The target is a DUF5675 domain-containing protein from Bacteroidota, and the sequence used here may be just one domain of it.

Target sequence: MKLELIRTYFPNGTNGTIFLNGKILCYSIELPWHNNLSRISCIPEGTYELRKRYSPKYKWHLLLNNVPNRQLILIHVANDAKKELKGCIAPVSLLTAEGKGLESRIALKKINAIVFPELDQNKSRTPPSTSGTITSFLTIKS

The binder is a nanobody (VHH) of 114 residues, numbered sequentially rather than by an antibody scheme.

Starting sequence: QVQLVESGGGLVQAGGSLRLSCAASGSIFDIVSMGWYRQAPGKQRELVAAIFPLGLINYADSVKGRFTLSRDNAKNTVYLQMNSLKPEDTAVYYCNVRQRERYWGQGTQVTVSS

Modelled complex:
Amino acid sequence: MKLELIRTYFPNGTNGTIFLNGKILCYSIELPWHNNLSRISCIPEGTYELRKRYSPKYKWHLLLNNVPNRQLILIHVANDAKKELKGCIAPVSLLTAEGKGLESRIALKKINAIVFPELDQNKSRTPPSTSGTITSFLTIKS
Amino acid sequence: QVQLVESGGGLVQAGGSLRLSCAASGSIFDIVSMGWYRQAPGKQRELVAAIFPLGLINYADSVKGRFTLSRDNAKNTVYLQMNSLKPEDTAVYYCNVRQRERYWGQGTQVTVSS
């Protein structure tokens, strides 16, 4: 499965459009680009494997694997990037301003509803086949 | 597929004005941005102005206050009003539409004489 995030960088936030197989699925907000500095920058452009992760705070959620010099880059809810994000990506249903949007929970449910079933197939009771391993990616570019 | 039709370029004296237009047709949906880039001889292509969803607009610093980008959503057309033109604005101006892919117009020459 290929998710693509097409970014536009602004001084006060980074806005994005998330495509699934060439069609818009939802939008996104992130921090501005500040040279990948932890807790103040959005992450570098690139292709990242998505992994399903559990925590008591967020329950099941998506983690971006192998982000250069960053840890725990998640896809989670936020409507205001500067107030609520420290490098993570927040899907939104509607963009309202630089780094701001609405209905993040609804957009996150859309993404999780598509990606979680793909990742859950790797945990089938039948022995997984290496040729049958399902991997989901997020490609971030501008 | 998206087709772009540019118009409005030409020769103008310094201090003058031109208005560029770019009409987009074809599979016009899911637009990320529309706008204008320019390329002077021997230079790299550079952003002039682009409009994004909800009317957010980026301008190159060199054109702020002189150029105004606007959009007619009903016609899928963007307009670039260029005022107080300088010889340094001489370039080929390219319309750009960004969806998942990038689409370019053929370019229109703008020449500003001193």
């Amino acid at each position: 499965m290929k998710l693509e995030l097409i970014r536009t960088y602004f001084p006060n936030g980074t806005n994005g459009t998330i495509f699934l197989n060439g069609k818009i699925l939802c939008y996104s907000i992130e921090l501005p680009w500040h040279n990948n500095l932890s807790r103040i920058s959005c992450i570098p452009e690139g292709t990242y494997e998505l992994r399903k992760r559990y925590s008591p705070k967020y329950k099941w959620h998506l983690l971006l694997n192998n982000v250069p010099n960053r840890q725990l880059i998640l896809i989670h809810v936020a409507n205001d990037a500067k107030k609520e994000l420290k490098g993570c990506i927040a899907p939104v249903s509607l963009l309202t301003a630089e780094g701001k949007g609405l209905e993040s929970r609804i957009a996150l449910k859309k993404i999780n509803a598509i990606v979680f079933p793909e990742l859950d197939q790797n945990k089938s009771r039948t022995p997984p086949s290496t040729s049958g391993t399902i991997t989901s990616f997020l490609t971030i570019k501008s | 597929q998206v087709q772009l039709v540019e118009s409005g370029g030409g020769l103008v004296q310094a201090g003058g004005s031109l208005r560029l237009s770019c009409a987009a047709s074809g599979s016009i949906f899911d637009i990320v941005s529309m706008g204008w880039y320019r390329q002077a001889p021997g230079k790299q292509r550079e952003l002039v102005a682009a409009i994004f969803p909800l009317g957010l607009i980026n301008y190159a610093d060199s054109v702020k206050g002189r150029f105004t980008l606007s959009r007619d959503n009903a016609k899928n057309t963007v307009y670039l009003q260029m005022n107080s033109l300088k010889p340094e604005d001489t370039a080929v101006y390219y319309c750009n539409v960004r969806q998942r892919e990038r689409y370019w117009g053929q370019g229109t020459q703008v020449t500003v004489s001193s």

The site lies mostly on the target's β-strands. It includes the nonpolar Ile6, Phe10, Phe19, Ile24, Leu95 and Ala97, the polar Thr8, Thr17 and Thr96, and the charged Glu4 and Lys141, with Lys2, Glu98 and Ser142 in loops.

All structures and outcomes here are computed predictions, untested by experiment. Each variant carries one mutation and is compared with the template, the best design so far. The first template is the starting nanobody, which cannot be placed reliably on the target.

## Variant 1: Val32→Arg

Val32→Arg, in the binder's CDR1, is predicted to yield a looser binder. A small nonpolar side chain becomes long and positively charged. Neither design has a trustworthy pose, so no particular contact can be blamed, and Val32 stays.

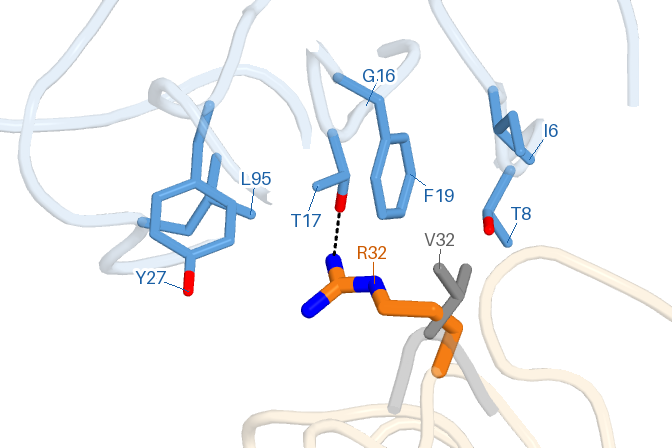
Val32→Arg with target Ile6, Thr8, Thr17 and Phe19, showing the old side chain in gray, the new one in orange and target residues in blue. Only one of the repeated predictions is pictured each time, with dashes for its possible hydrogen bonds; the text goes by what most predictions agree on, which may be fewer bonds.

## Variant 2: Arg98→Tyr

For this binder, Arg98→Tyr in CDR3 is expected to hinder binding. The mutation trades a flexible, charged side chain for a neutral aromatic ring. Placement is uncertain before and after, leaving the cause unknown. The template keeps Arg98.

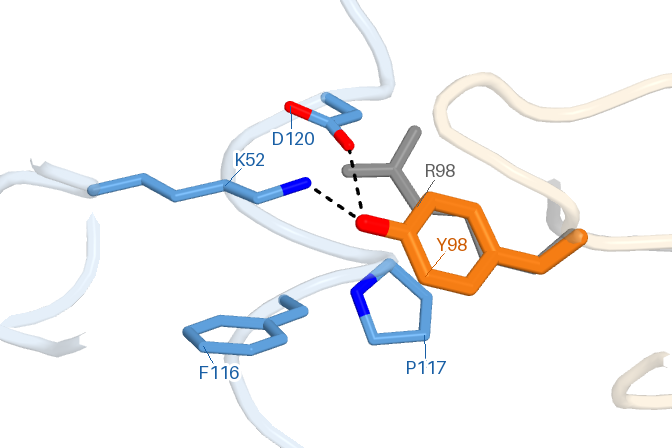
Arg98→Tyr with target Lys52, Phe116, Pro117 and Asp120, the old binder overlaid on the new pose.

## Variant 3: Val32→Tyr

The modelled effect of Val32→Tyr on binding is detrimental. There are still no reliable contacts to read. Tyrosine and arginine differ in chemistry but both are much larger than valine, so size may be the shared problem.

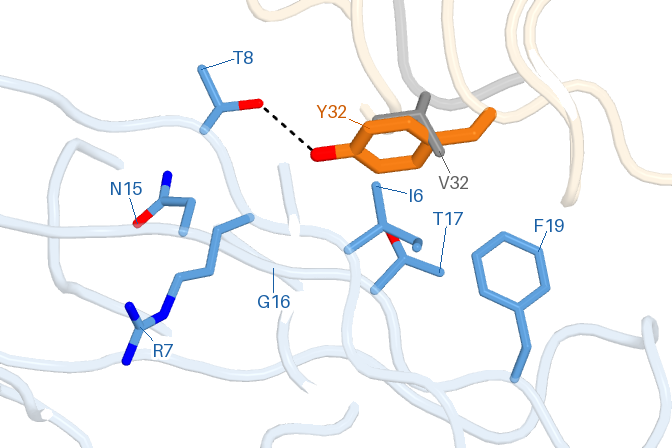
Val32→Tyr with target Ile6, Thr8, Thr17 and Phe19.

## Variant 4: Leu56→Thr

For Leu56→Thr, in CDR2, the prediction is impaired binding. Threonine is shorter, more polar and branched at the β-carbon, next to the backbone. Without a dependable pose we cannot tell which difference matters. Leu56 is retained.

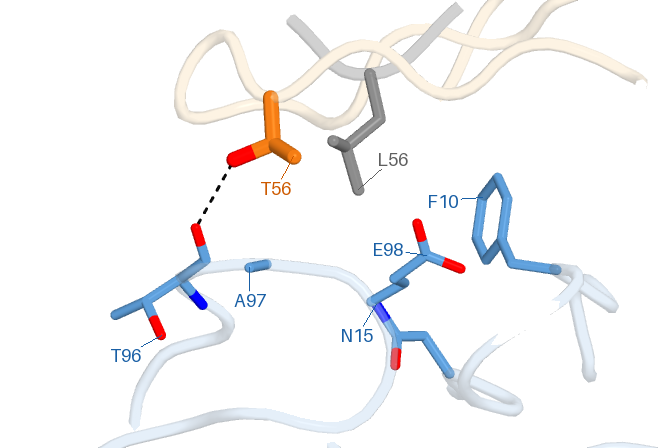
Leu56→Thr with target Phe10, Asn15, Thr96, Ala97 and Glu98.

## Variant 5: Arg102→His

Arg102→His, in CDR3, is predicted to be about binding-neutral. Histidine is shorter and usually uncharged, though still fairly bulky and able to form hydrogen bonds. The complex remains unresolved, and with nothing gained the template keeps arginine.

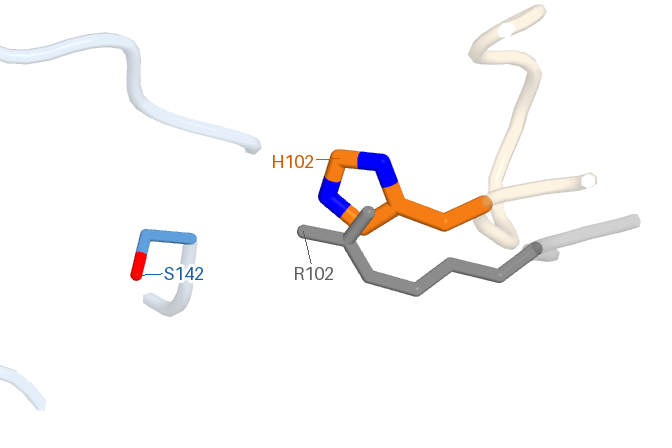
Arg102→His with target Ser142.

## Variant 6: Arg102→Ser

Given Arg102→Ser, predicted binding drops. Serine removes the charge and most of the side chain. Since histidine was tolerated, charge alone seems an unlikely explanation, but neither pose is firm enough to supply another.

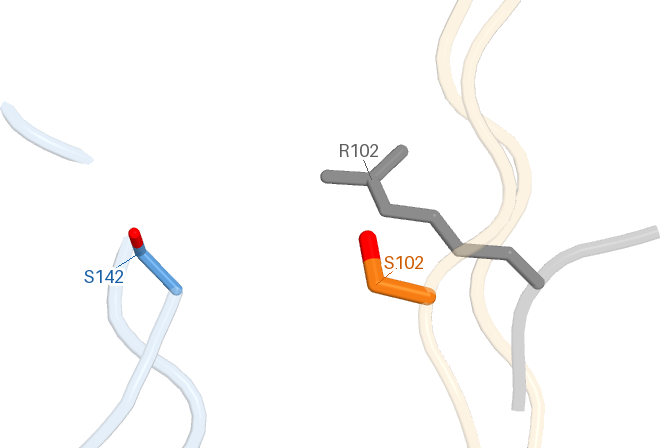
Arg102→Ser with target Ser142.

## Variant 7: Arg100→Asn

Arg100→Asn, in CDR3, is predicted to yield a much tighter binder. The nanobody now settles into a well-defined pose, in which Asn100 hydrogen-bonds to target Glu4 and rests against target Phe19. A short, neutral amide plausibly suits this spot because it can engage the carboxylate while fitting close to the ring. This variant becomes the template.

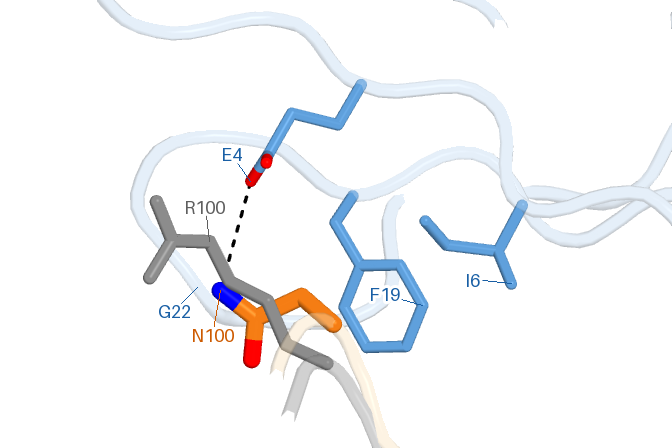
Arg100→Asn with target Glu4, Ile6, Phe19 and Gly22.

## Variant 8: Gln99→Lys

For this binder, Gln99→Lys in CDR3 is expected to help binding. Both glutamine and lysine only graze target Ile6 and Phe19, so direct contacts do not explain the gain. The added positive charge might act at a distance, or the loop might sit differently, but both ideas are conjecture. Lys99 joins Asn100 in the template.

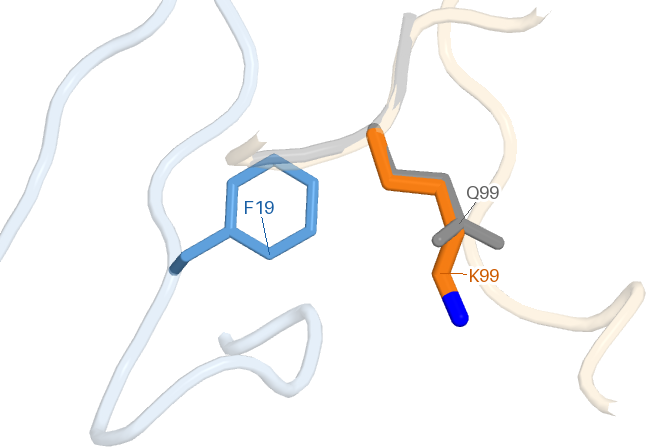
Gln99→Lys with target Phe19.

## Variant 9: Val32→Ile

The modelled effect of Val32→Ile on binding is detrimental. Isoleucine lies against the same target residues as valine: Ile6, Thr17 and Phe19. Elsewhere, binder Asn100 loses its hydrogen bond to target Glu4, while binder Arg102 gains one to the backbone of target Ser142. Valine probably fills the available space already, so even one extra carbon may nudge CDR3 out of position. Val32 stays.

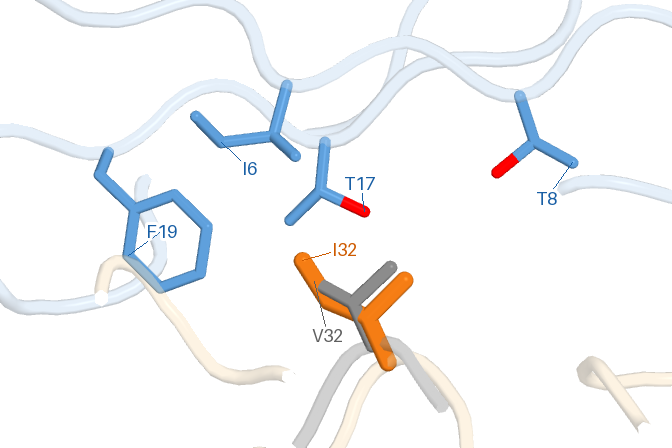
Val32→Ile with target Ile6, Thr8, Thr17 and Phe19.

## Variant 10: Arg102→Gln

For Arg102→Gln, the prediction is severely impaired binding. Arginine makes only glancing contact with target Ser142, yet with glutamine the nanobody can no longer be placed reliably. So slight a contact does not account for the loss. Arg102, which is kept, may matter indirectly, perhaps through the shape of CDR3.

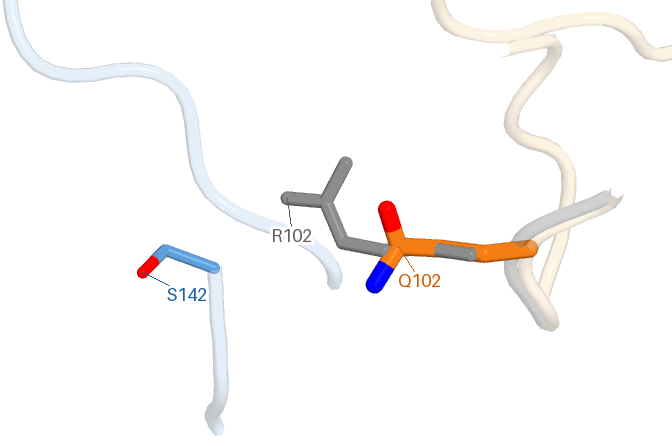
Arg102→Gln with target Ser142, the variant overlaid on the earlier design's pose.

## Variant 11: Phe52→Ile

Phe52→Ile, in CDR2, is a predicted gain for binding. Isoleucine keeps the ring's contacts with target Thr8 and Phe10, and its neighbours make new ones: binder Pro53 meets Thr8, and binder Leu54 meets Phe10. The smaller hydrophobic side chain seems to let the loop sit closer. Binder Arg98 also comes near target Lys141, a pairing of like charges that is apparently outweighed. Ile52 enters the template alongside Lys99 and Asn100.

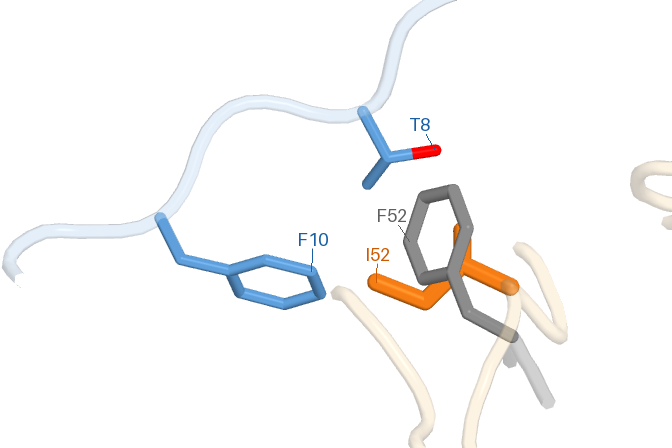
Phe52→Ile with target Thr8 and Phe10.

## Variant 12: Leu56→Ile

Given Leu56→Ile, predicted binding drops sharply. Leucine leans on target Phe10, whereas its isomer leaves the complex without a dependable pose. Isoleucine is similarly hydrophobic, which points to shape. Like the threonine tried earlier, it branches at the β-carbon, and this may strain the loop or spoil the fit to the ring. Leu56 remains.

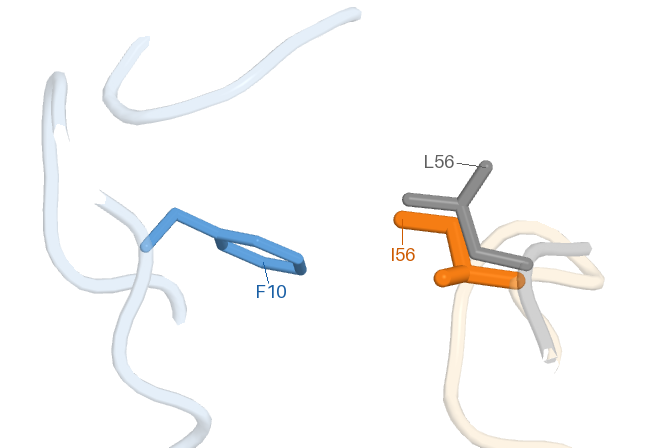
Leu56→Ile with target Phe10, the variant overlaid on the earlier design's pose.

## Variant 13: Asn100→Arg

Asn100→Arg, which restores the original residue, is predicted to yield a looser binder. Arginine turns the hydrogen bond with target Glu4 into a salt bridge and still touches Phe19, but the backbone hydrogen bond to target Lys141 disappears. CDR2 changes too: Pro53 leaves target Thr8 and Leu54 leaves target Phe10 and Leu95, while Leu56 picks up target Ala97 and Glu98.

The longer side chain probably shifts the whole nanobody, costing more than the salt bridge returns. This agrees with the earlier comparison at this position, and Asn100 stays.

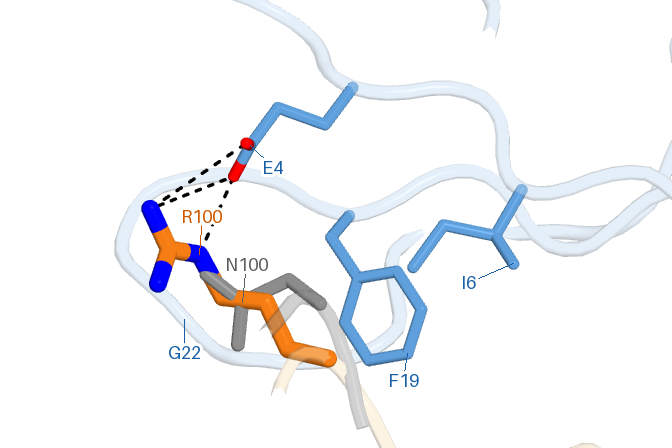
Asn100→Arg with target Glu4, Ile6, Phe19 and Gly22.

## Variant 14: Leu54→Arg

For this binder, Leu54→Arg in CDR2 is expected to hinder binding. Leucine nestles among target Phe10, Leu95, Thr96 and Ala97. Arginine keeps only Leu95, adding a hydrogen bond to its backbone. Binder Pro53 also loses target Thr8 and binder Leu56 loses Phe10, although binder Asp30 gains a hydrogen bond to the backbone of target Ile24. The new polar bonds appear to be poor compensation for the lost nonpolar contact, and leucine is kept.

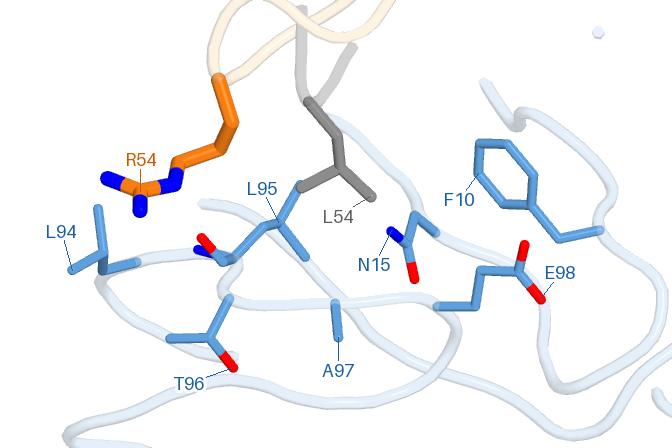
Leu54→Arg with target Phe10, Leu95, Thr96 and Ala97.

## Variant 15: Val32→Phe

The modelled effect of Val32→Phe on binding is strongly detrimental. Valine sits against target Ile6, Thr17 and Phe19, but with phenylalanine no reliable pose survives. An aromatic ring might seem a natural partner for Phe19, yet there is probably no room for it. Arginine, tyrosine and isoleucine, all larger than valine, fit the same reading. The template is unchanged.

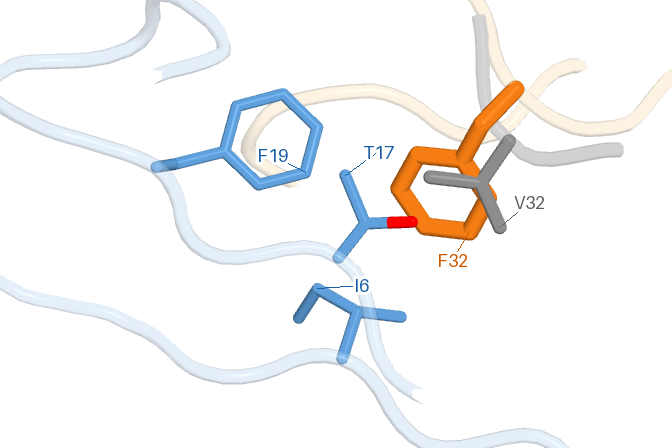
Val32→Phe with target Ile6, Thr17 and Phe19, the variant overlaid on the earlier design's pose.

## Variant 16: Leu54→Val

For Leu54→Val, the prediction is impaired binding. Valine retains target Leu95 but gives up Phe10, Thr96 and Ala97. As with arginine here, binder Pro53 loses target Thr8 and binder Asp30 gains a hydrogen bond to the backbone of target Ile24. A short nonpolar residue and a long charged one thus shed much the same contacts, suggesting that leucine's size and shape matter as well as its hydrophobicity. Leu54 stays.

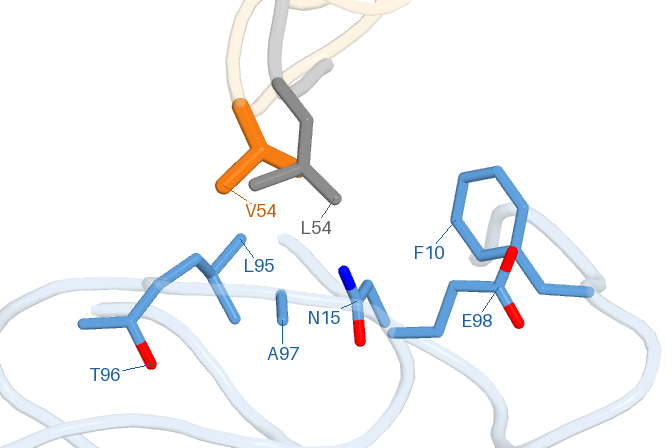
Leu54→Val with target Phe10, Leu95, Thr96 and Ala97.

## The best design

The best design is variant 11, carrying Phe52→Ile, Gln99→Lys and Arg100→Asn. It has a well-defined modelled interface and is predicted to bind far better than the starting nanobody.

Final sequence: QVQLVESGGGLVQAGGSLRLSCAASGSIFDIVSMGWYRQAPGKQRELVAAIIPLGLINYADSVKGRFTLSRDNAKNTVYLQMNSLKPEDTAVYYCNVRKNERYWGQGTQVTVSS

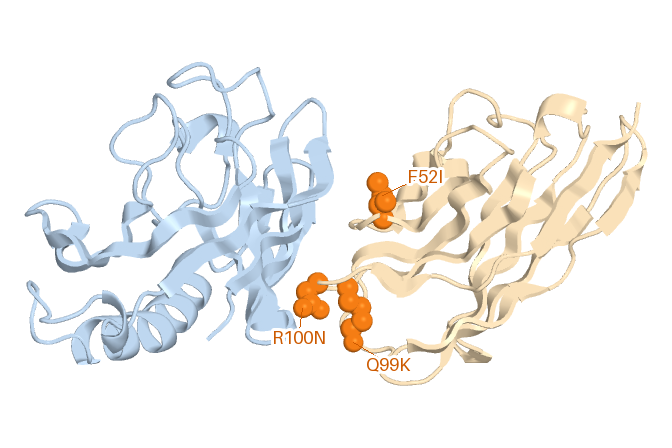
The whole final complex, with the target in pale blue, the binder in pale orange and the side chains that differ from the start as orange spheres.

## What this target wants from a binder

The predictions favor closely fitted aliphatic side chains over the target's strands. In CDR1, small Val32 suits the patch formed by target Ile6, Thr17 and Phe19, while Asp30 rests on target Ile24. In CDR2, Ile52 is preferred to phenylalanine against target Thr8 and Phe10, with Pro53 also on Thr8. Leu54 spans target Phe10, Leu95, Thr96 and Ala97, and Leu56 adds further contact with Phe10.

In CDR3 they favor a short, neutral amide at position 100, where asparagine bonds to target Glu4, lies against Phe19 and makes a backbone hydrogen bond to Lys141. Binder Arg98 touches target Ile6 and bonds to the backbone of Ser142, and binder Glu101 forms a salt bridge with target Lys2. Each also sits near a like charge on the target, Lys141 and Glu4 respectively, and whether relieving that would help is unknown. Lys99 and Arg102 are favored for reasons their contacts do not reveal, although histidine was tolerated at 102 before a pose emerged.

The predictions argue against anything larger than valine at 32, arginine or valine at 54, β-branched residues at 56, tyrosine at 98, arginine at 100, and serine or glutamine at 102. At this site, they do not favor gaining a salt bridge or hydrogen bond at the price of CDR2's snug fit around target Phe10.